Antibody Fv variants against ribosomal protein eL31

The site on large ribosomal subunit protein eL31 from Methanococcus maripaludis poses a mixed chemical problem. Its helices and strands carry nonpolar side chains among acidic and basic ones, so an antibody must cover the greasy surface without stranding charges away from water. All structures and binding effects described here come from computation, and none has been measured at the bench.

Target sequence: MEEERIYTIPLRDVTNKSPTTKRAPRAIRAIREFLKKHMKSDIVKLDNTINEKVWERSLNKIPAKVRVKVVKEGDVVKATLVE

Starting Fv: VH: QVQLVQSGAEVKKPGSSVKVSCKASGYSIYRSATHWVRQAPGQGLEWMGVINLLLGNTDYNQRFKGRVTITADESTSTAYMELSSLRSEDTAVYYCARDVHGKSYQQYWGQGTLVTVSS VL: DIVMTQTPLSLSVTPGQPASISCRSSRSLLYVGGNTYLHWYLQKPGQSPQLLIYKVSNRAIGVPDRFSGSGSGTDFTLKISRVEAEDVGVYYCSQDYFFTLTFGQGTKLEIK

In silico complex, binder last:
């Protein structure tokens, strides 16, 4: 049975530190790096629902946070959007 | 109206390479996944790989043993699939397909590109 | 890694009669987040494939309501309540978890 976790990942640092054209790509990277750290894995796969949430409005209007459900299968972390 | 237009049919010799293009119009290729799928004559659909520029990910069907390279150019909204070391069994119609997310989920397919590998 | 198995591989149907196609995956498609990325496609003669059903039971835009999908876990079904002449072609199920896409073998539907 794989361990499931739910994380709320804040993205305000991406908004504050990134030029407007880079915010969406950097948000995706931030989510990936957060999960690598907290799940102790170098292999993170993000479901397209996370991608859709980050780009919902525009590349420079990213959400302040995303909430994800995460499962680790062997060395691979798989994440999908909760909301 | 999203359209995927693929490059034209090609005839290739064994051992050579082919690069098929897939140009998207109406929407940016950057935010969607582009899949490559082939169909040998009289056969079913075989997934070759995918590129998603936003996630920076490219994945391949391991059956091709590294012979496939999928790339994309955001500025021209064009995805490419290159298949190297061609064999006669690579004769097929090659399709690109793109997922579009919005008010409802939609998926668009290119018209297909016939690649014939003959000696 | 995931194998999708369709039955039957061929189906001959009288117009107006129902049709049913089964798809079985080699492992459960119920993954993290509760999503099941099981899709159905129709490839009409001489055409590119087109999406019919996504995520088990959702009809793609423009698809008539005589098409329905159901199932869970490893077992999924596409039903056509009343087959029409334009439904002829090859039907494929697929799964698409985390950027890997695999197809069933296809089911050819013909009119008697």
């Amino acid at each position: 049975m794989e361990e499931e976790r739910i994380y709320t990942i804040p993205l305000r640092d991406v908004t504050n530190k990134s030029p407007t054209t880079k915010r969406a790509p950097r948000a995706i990277r931030a989510i990936r790096e957060f999960l690598k750290k907290h799940m102790k894995s170098d292999i993170v796969k993000l479901d397209n629902t996370i991608n859709e949430k980050v780009w919902e409005r525009s590349l420079n209007k990213i959400p302040a946070k995303v909430r994800v459900k995460v499962v680790k299968e062997g060395d691979v972390v798989k994440a999908t959007l909760v909301e | 109206q999203v359209q995927l237009v693929q490059s034209g049919a090609e005839v290739k010799k064994p051992g050579s390479s082919v690069k098929v293009s897939c140009k998207a119009s109406g929407y940016s290729i950057y935010r969607s996944a582009t899949h490559w799928v082939r169909q040998a004559p009289g056969q079913g659909l075989e997934w070759m790989g995918v590129i998603n520029l936003l996630l920076g990910n490219t994945d391949y069907n391991q059956r091709f043993k590294g012979r496939v390279t999928i790339t994309a150019d955001e500025s021209t909204s064009t995805a490419y699939m290159e298949l190297s070391s061609l064999r006669s069994e690579d004769t097929a119609v090659y399709y690109c397909a793109r997922d579009v997310h919005g008010k409802s989920y939609q998926q668009y397919w290119g018209q297909g590109t016939l690649v014939t590998v003959s000696s | 890694d995931i194998v999708m198995t369709q039955t039957p591989l061929s189906l001959s149907v009288t117009p107006g009669q129902p049709a049913s196609i089964s798809c079985r995956s080699s492992r459960s498609l119920l993954y993290v987040g509760g999503n099941t990325y099981l899709h159905w496609y129709l490839q009409k003669p001489g055409q590119s494939p087109q999406l019919l059903i996504y995520k088990v039971s959702n009809r793609a835009i423009g698809v008539p309501d005589r098409f329905s999908g159901s199932g869970s876990g490893t077992d999924f079904t596409l039903k056509i309540s009343r087959v029409e002449a334009e439904d002829v072609g090859v039907y494929y199920c697929s799964q698409d978890y985390f950027f890997t896409l695999t197809f069933g073998q296809g089911t050819k539907l013909e009119i008697k």

HC and LC mark the binder's heavy and light chains, and numbering runs sequentially along each chain. Every variant is made from and compared with the template, the best design so far.

1. HC Y30->G with HC R31->K is computed to be unfavorable. In the template, both CDR-H1 residues rest against target W55, and the tyrosine also meets target P25. The variant has no reliable pose, so lost cover over this nonpolar patch is only a plausible explanation. The starting design remains the template.

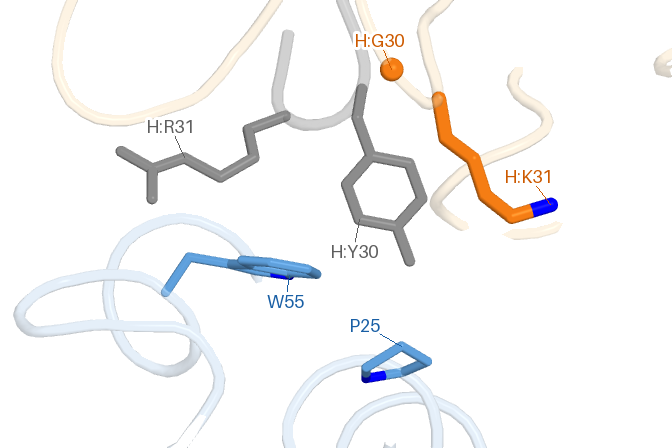
HC Y30->G and HC R31->K near target P25 and W55, with old side chains in gray, new ones in orange and target residues in blue. Each close-up shows one of several predicted models, with close polar atoms joined by dashes; a bond that most other predictions lack is treated as absent in the text.

2. For HC L54->F, HC T58->L and HC K103->P, the predicted effect is positive. In CDR-H2, leucine 54 touches target P25, I28 and W55, whereas phenylalanine touches target A24, P25, I28 and N51. The other two positions make no lasting contact before or after. A broad ring may fit these helices better, although this variant does not separate the mutations. HC Y30 loses target W55, and HC H101 loses its hydrogen bonds to target N48 and E52. All three mutations enter the template.

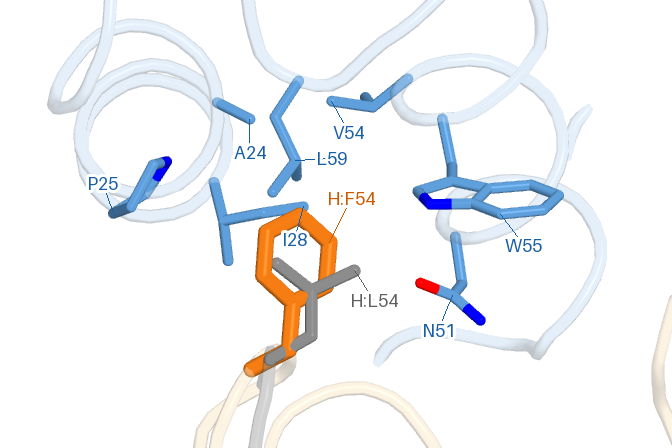
HC L54->F among target A24, P25, I28, N51 and W55.

3. With HC L55->K and LC Y97->H, the modelled interaction gets much weaker. HC L55 lies against target I28, L46 and N51 and hydrogen bonds through its backbone to target R32, while LC Y97 in CDR-L3 leans on target K78. The variant cannot be placed with confidence. A charge in the leucine's largely nonpolar seat is a likely cost, and neither mutation is kept.

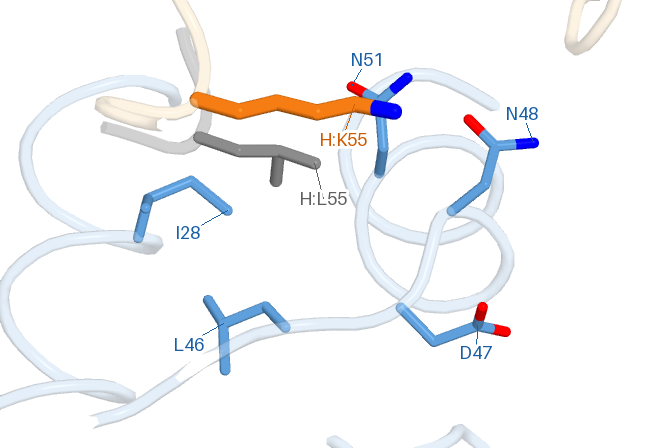
HC L55->K, with the variant laid onto the template's pose, near target I28, L46 and N51.

4. LC F98->W with LC F99->I is predicted to be harmful. In CDR-L3, residue 98 keeps target K78 and A79 but trades target K45, L46 and D47 for V71 and T80. Residue 99 moves from target N48 to D47. The whole pose shifts, perhaps to accommodate the bulkier indole, and new HC hydrogen bonds to target N48 and N51 do not compensate. Both phenylalanines stay.

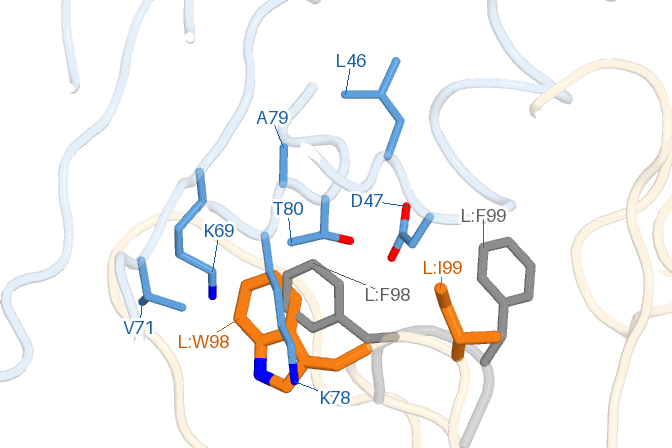
LC F98->W and LC F99->I, with the old binder laid onto the new pose, near target D47, V71, K78 and T80.

5. The predicted effect of HC F54->L, HC N57->A and LC F99->L is negative. HC residue 54 keeps target A24, P25 and I28 but loses N51. Alanine gives up the asparagine's glancing contact with target R32, K45 and L46, while LC residue 99 still meets target N48. Smaller side chains may fill the interface less well. The template is unchanged.

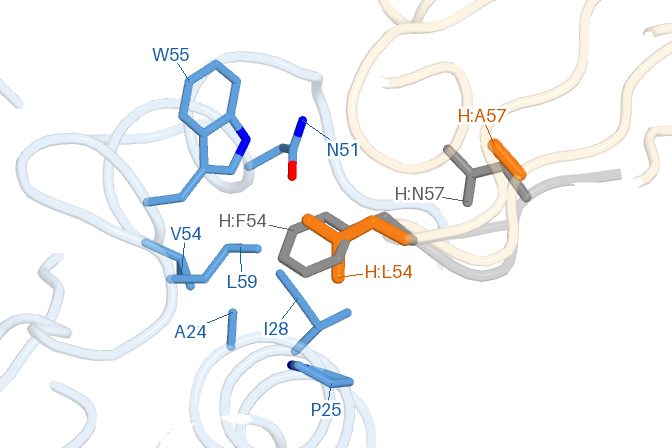
HC F54->L and HC N57->A with target A24, P25, I28 and N51.

6. HC N52->F and LC G33->N make the modelled interaction stronger. Neither original residue engages the target consistently. Now the CDR-H2 phenylalanine sits against target N51, and the CDR-L1 asparagine hydrogen bonds to target T80. Either addition, or both, may outweigh the lost hydrogen bond between LC Y37 and target D47. Both are carried forward.

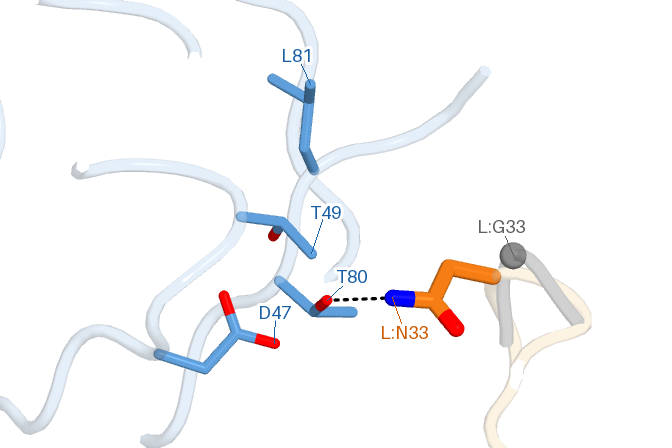
LC G33->N beside target D47, T49, T80 and L81.

7. HC F54->Y with HC D59->E is computed to be strongly unfavorable. In the template, HC F54 nestles among target A24, P25, I28, N51 and W55, and HC D59 forms a salt bridge with target K45. No dependable pose emerges for the variant. The added hydroxyl may be hard to bury, or the longer acid may fit poorly. Both mutations are dropped.

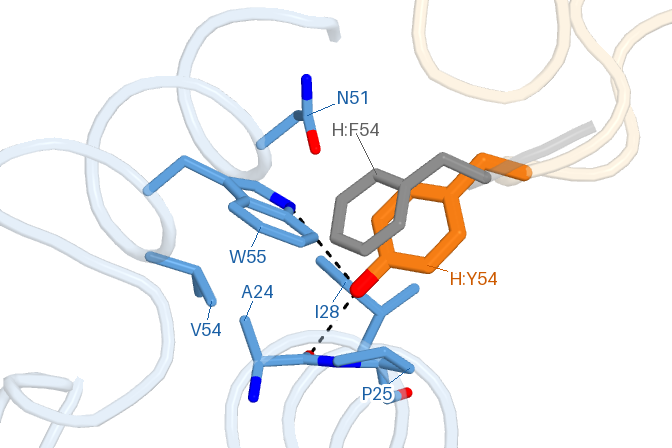
HC F54->Y among target A24, P25, I28, N51 and W55.

8. LC Y37->F and LC F99->L are predicted to be very harmful. Residue 37 in CDR-L1 goes from grazing target T49 to resting on it, while residue 99 keeps target N48 but loses D47. LC Y97 also loses its hydrogen bond to target E73 and its contact with target K78. Other contacts form, including a hydrogen bond from HC H101 to target E52, so the size of the penalty is not well explained. The template stands.

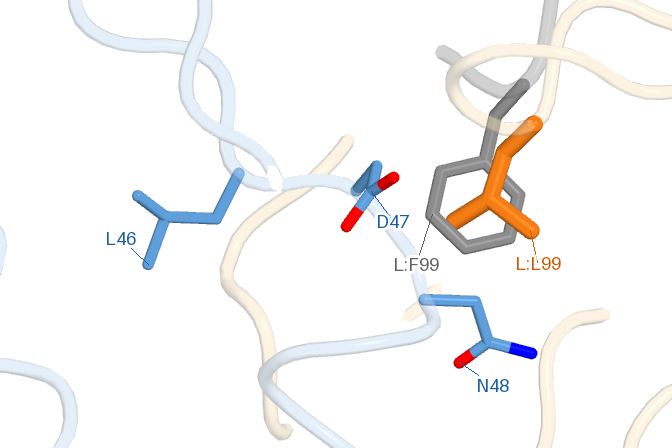
LC F99->L beside target L46, D47 and N48.

9. For HC F54->L with LC Y97->S, the predicted effect is strongly negative. The mutations remove the ring that lies on the target helices and the tyrosine that hydrogen bonds to target E73 and touches K78. The new pose is uncertain, but shrinking both side chains plausibly loosens two separate parts of the interface. Neither is retained.

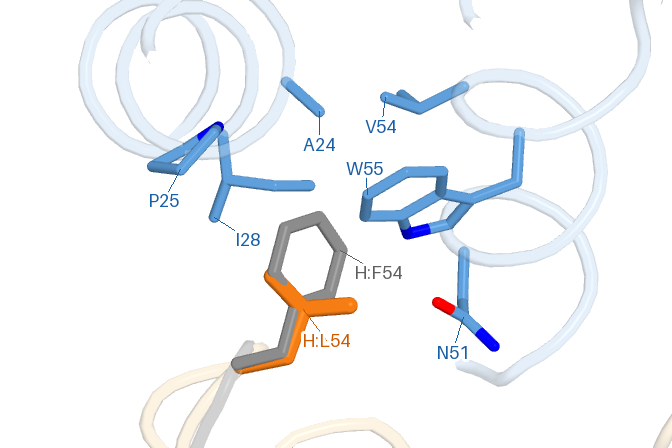
HC F54->L, with the variant laid onto the template's pose, near target A24, P25, I28, N51 and W55.

10. HC G56->E with HC N57->Q is computed to be favorable. Where glycine only brushes target R32, glutamate lies along it and forms a salt bridge. Residue 57 exchanges a hydrogen bond to the backbone of target L46 for contact with target K45, and HC L55 loses its backbone hydrogen bond to target R32. Charge pairing with this basic helix probably helps, though the glutamine may contribute. Both join the template.

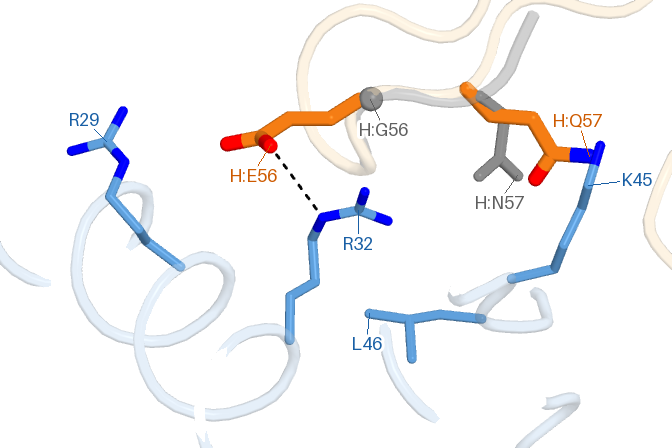
HC G56->E and HC N57->Q with target R29, R32, K45 and L46.

11. The modelled interaction with HC F54->Y and HC E56->R gets much weaker. Arginine replaces the salt bridge with a positive charge close to target R29 and R32, which suggests repulsion. Tyrosine hydrogen bonds to target W55 and the backbone of target A24 but loses target V54. Nearby, HC F52 and HC L55 lose target N51 and L46, respectively. Either mutation could be costly, and neither is kept.

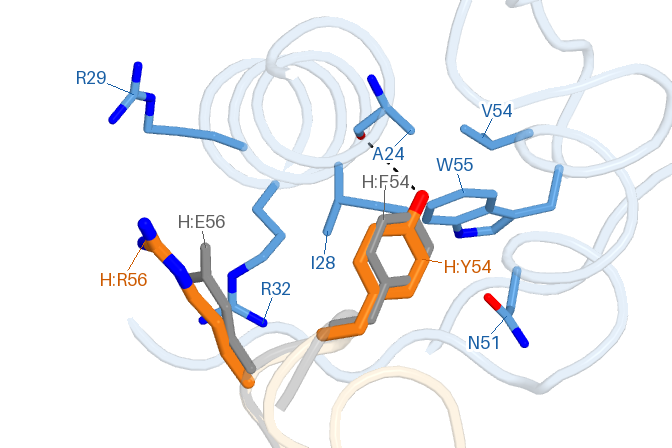
HC F54->Y and HC E56->R with target A24, R29, R32 and W55.

12. LC Y97->D with LC T100->W is predicted to be helpful. Aspartate gives up the tyrosine's hydrogen bond to target E73 and forms a salt bridge with target K78. Target E73 now pairs with LC R27, although that arginine also comes near the like charge of target K78. LC residue 100 has no persistent target contact in either form. The rearranged charge pairs may explain the gain, but an indirect effect of tryptophan remains possible. The template takes both.

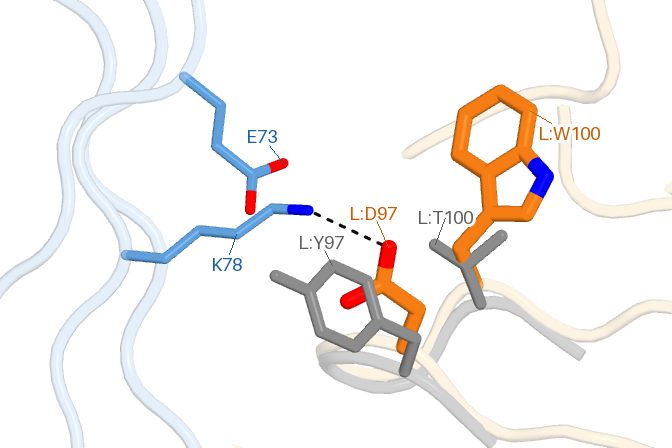
LC Y97->D and LC T100->W with target E73 and K78.

13. HC P103->R, LC Y31->K and LC V32->P are together computed to be about neutral. LC residue 31, previously disengaged, forms a salt bridge with target D47 and touches T49. The new proline still meets target K69 but loses the backbone hydrogen bond to it, and swaps target V71 for T80 and V82. HC residue 103 stays uninvolved, while HC F54 loses target N51 and V54. Gains and losses appear to cancel, and the template is retained.

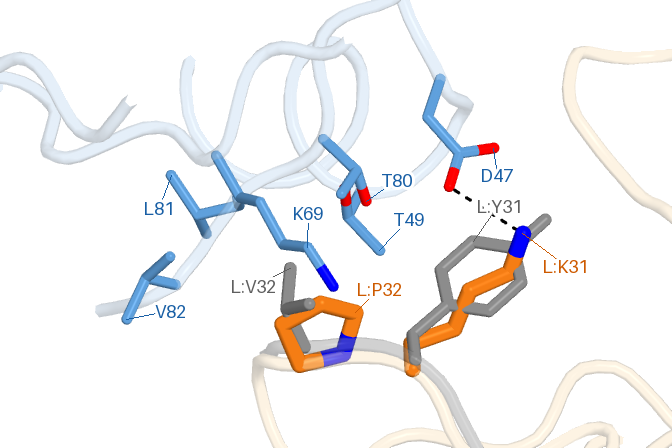
LC Y31->K and LC V32->P, with the old binder laid onto the new pose, near target D47, T49, K69, T80 and V82.

14. HC H101->K with LC Y31->K is predicted to be harmless, with no clear gain. The CDR-H3 lysine touches target N48 as the histidine does, and LC F99 loses target D47. LC K31 finds no steady partner here, so its salt bridge in variant 13 seems to depend on context. The template does not change.

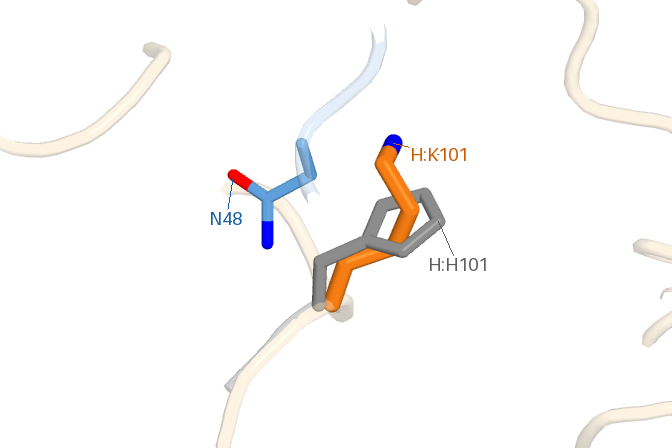
HC H101->K beside target N48.

15. Combining HC F54->L, HC H101->K and LC Y31->K has a strongly negative predicted effect. Leucine keeps target P25, I28 and W55 but loses A24, N51 and V54. HC F52 also leaves target N51, and LC R27 parts from target E73. A new salt bridge from HC K101 to target D47 does not make up the difference, and LC K31 remains unpaired. Only HC F54->L separates this from variant 14, so in this background the penalty traces to losing the ring. The variant is set aside.

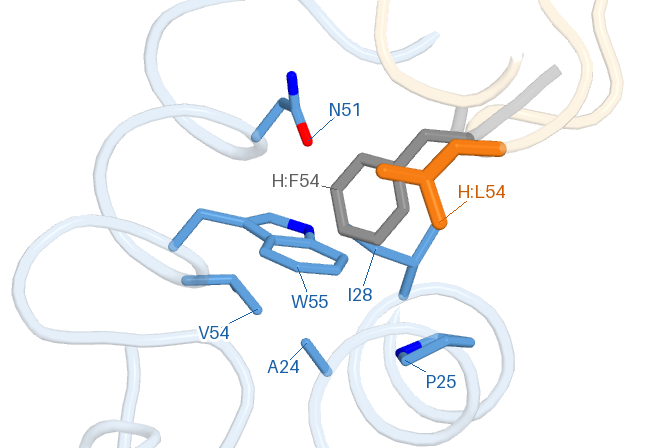
HC F54->L among target A24, P25, I28, N51, V54 and W55.

The best design is variant 12, whose modelled interaction is much stronger than that of the starting Fv and whose interface is predicted with confidence. It carries HC N52->F, L54->F, G56->E, N57->Q, T58->L and K103->P, with LC G33->N, Y97->D and T100->W.

Final Fv: VH: QVQLVQSGAEVKKPGSSVKVSCKASGYSIYRSATHWVRQAPGQGLEWMGVIFLFLEQLDYNQRFKGRVTITADESTSTAYMELSSLRSEDTAVYYCARDVHGPSYQQYWGQGTLVTVSS VL: DIVMTQTPLSLSVTPGQPASISCRSSRSLLYVNGNTYLHWYLQKPGQSPQLLIYKVSNRAIGVPDRFSGSGSGTDFTLKISRVEAEDVGVYYCSQDDFFWLTFGQGTKLEIK

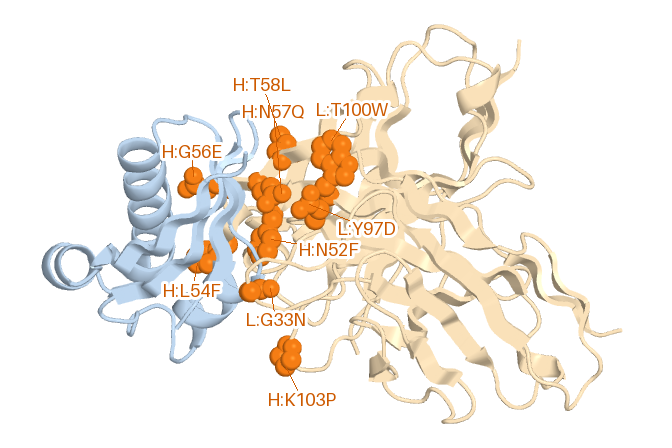
The whole final complex, with the target in pale blue, the binder in pale orange and side chains that differ from the start as orange spheres.

The predictions favor a nonpolar CDR-H2 against the target helices. The clearest preference is for phenylalanine at HC 54, spanning target A24, P25, I28, N51, V54 and W55, flanked by HC F52 on target N51 and HC L55 on target I28 and L46. LC F98 and F99 cover target K45 through N48, while LC V32 and N33 hydrogen bond to target K69 and T80. Around these contacts, the favored design sets acids against bases: HC E56 with target R32, HC D59 with target K45, and LC D97 with target K78.

The predictions disfavor variants with leucine or tyrosine at HC 54, positive charge at HC 55 or 56, or replacements for the CDR-L3 phenylalanines. Apart from leucine at HC 54, these cautions rest on combined mutations. New hydrogen bonds or salt bridges do not assure a predicted gain when the packing around HC F54 is disturbed.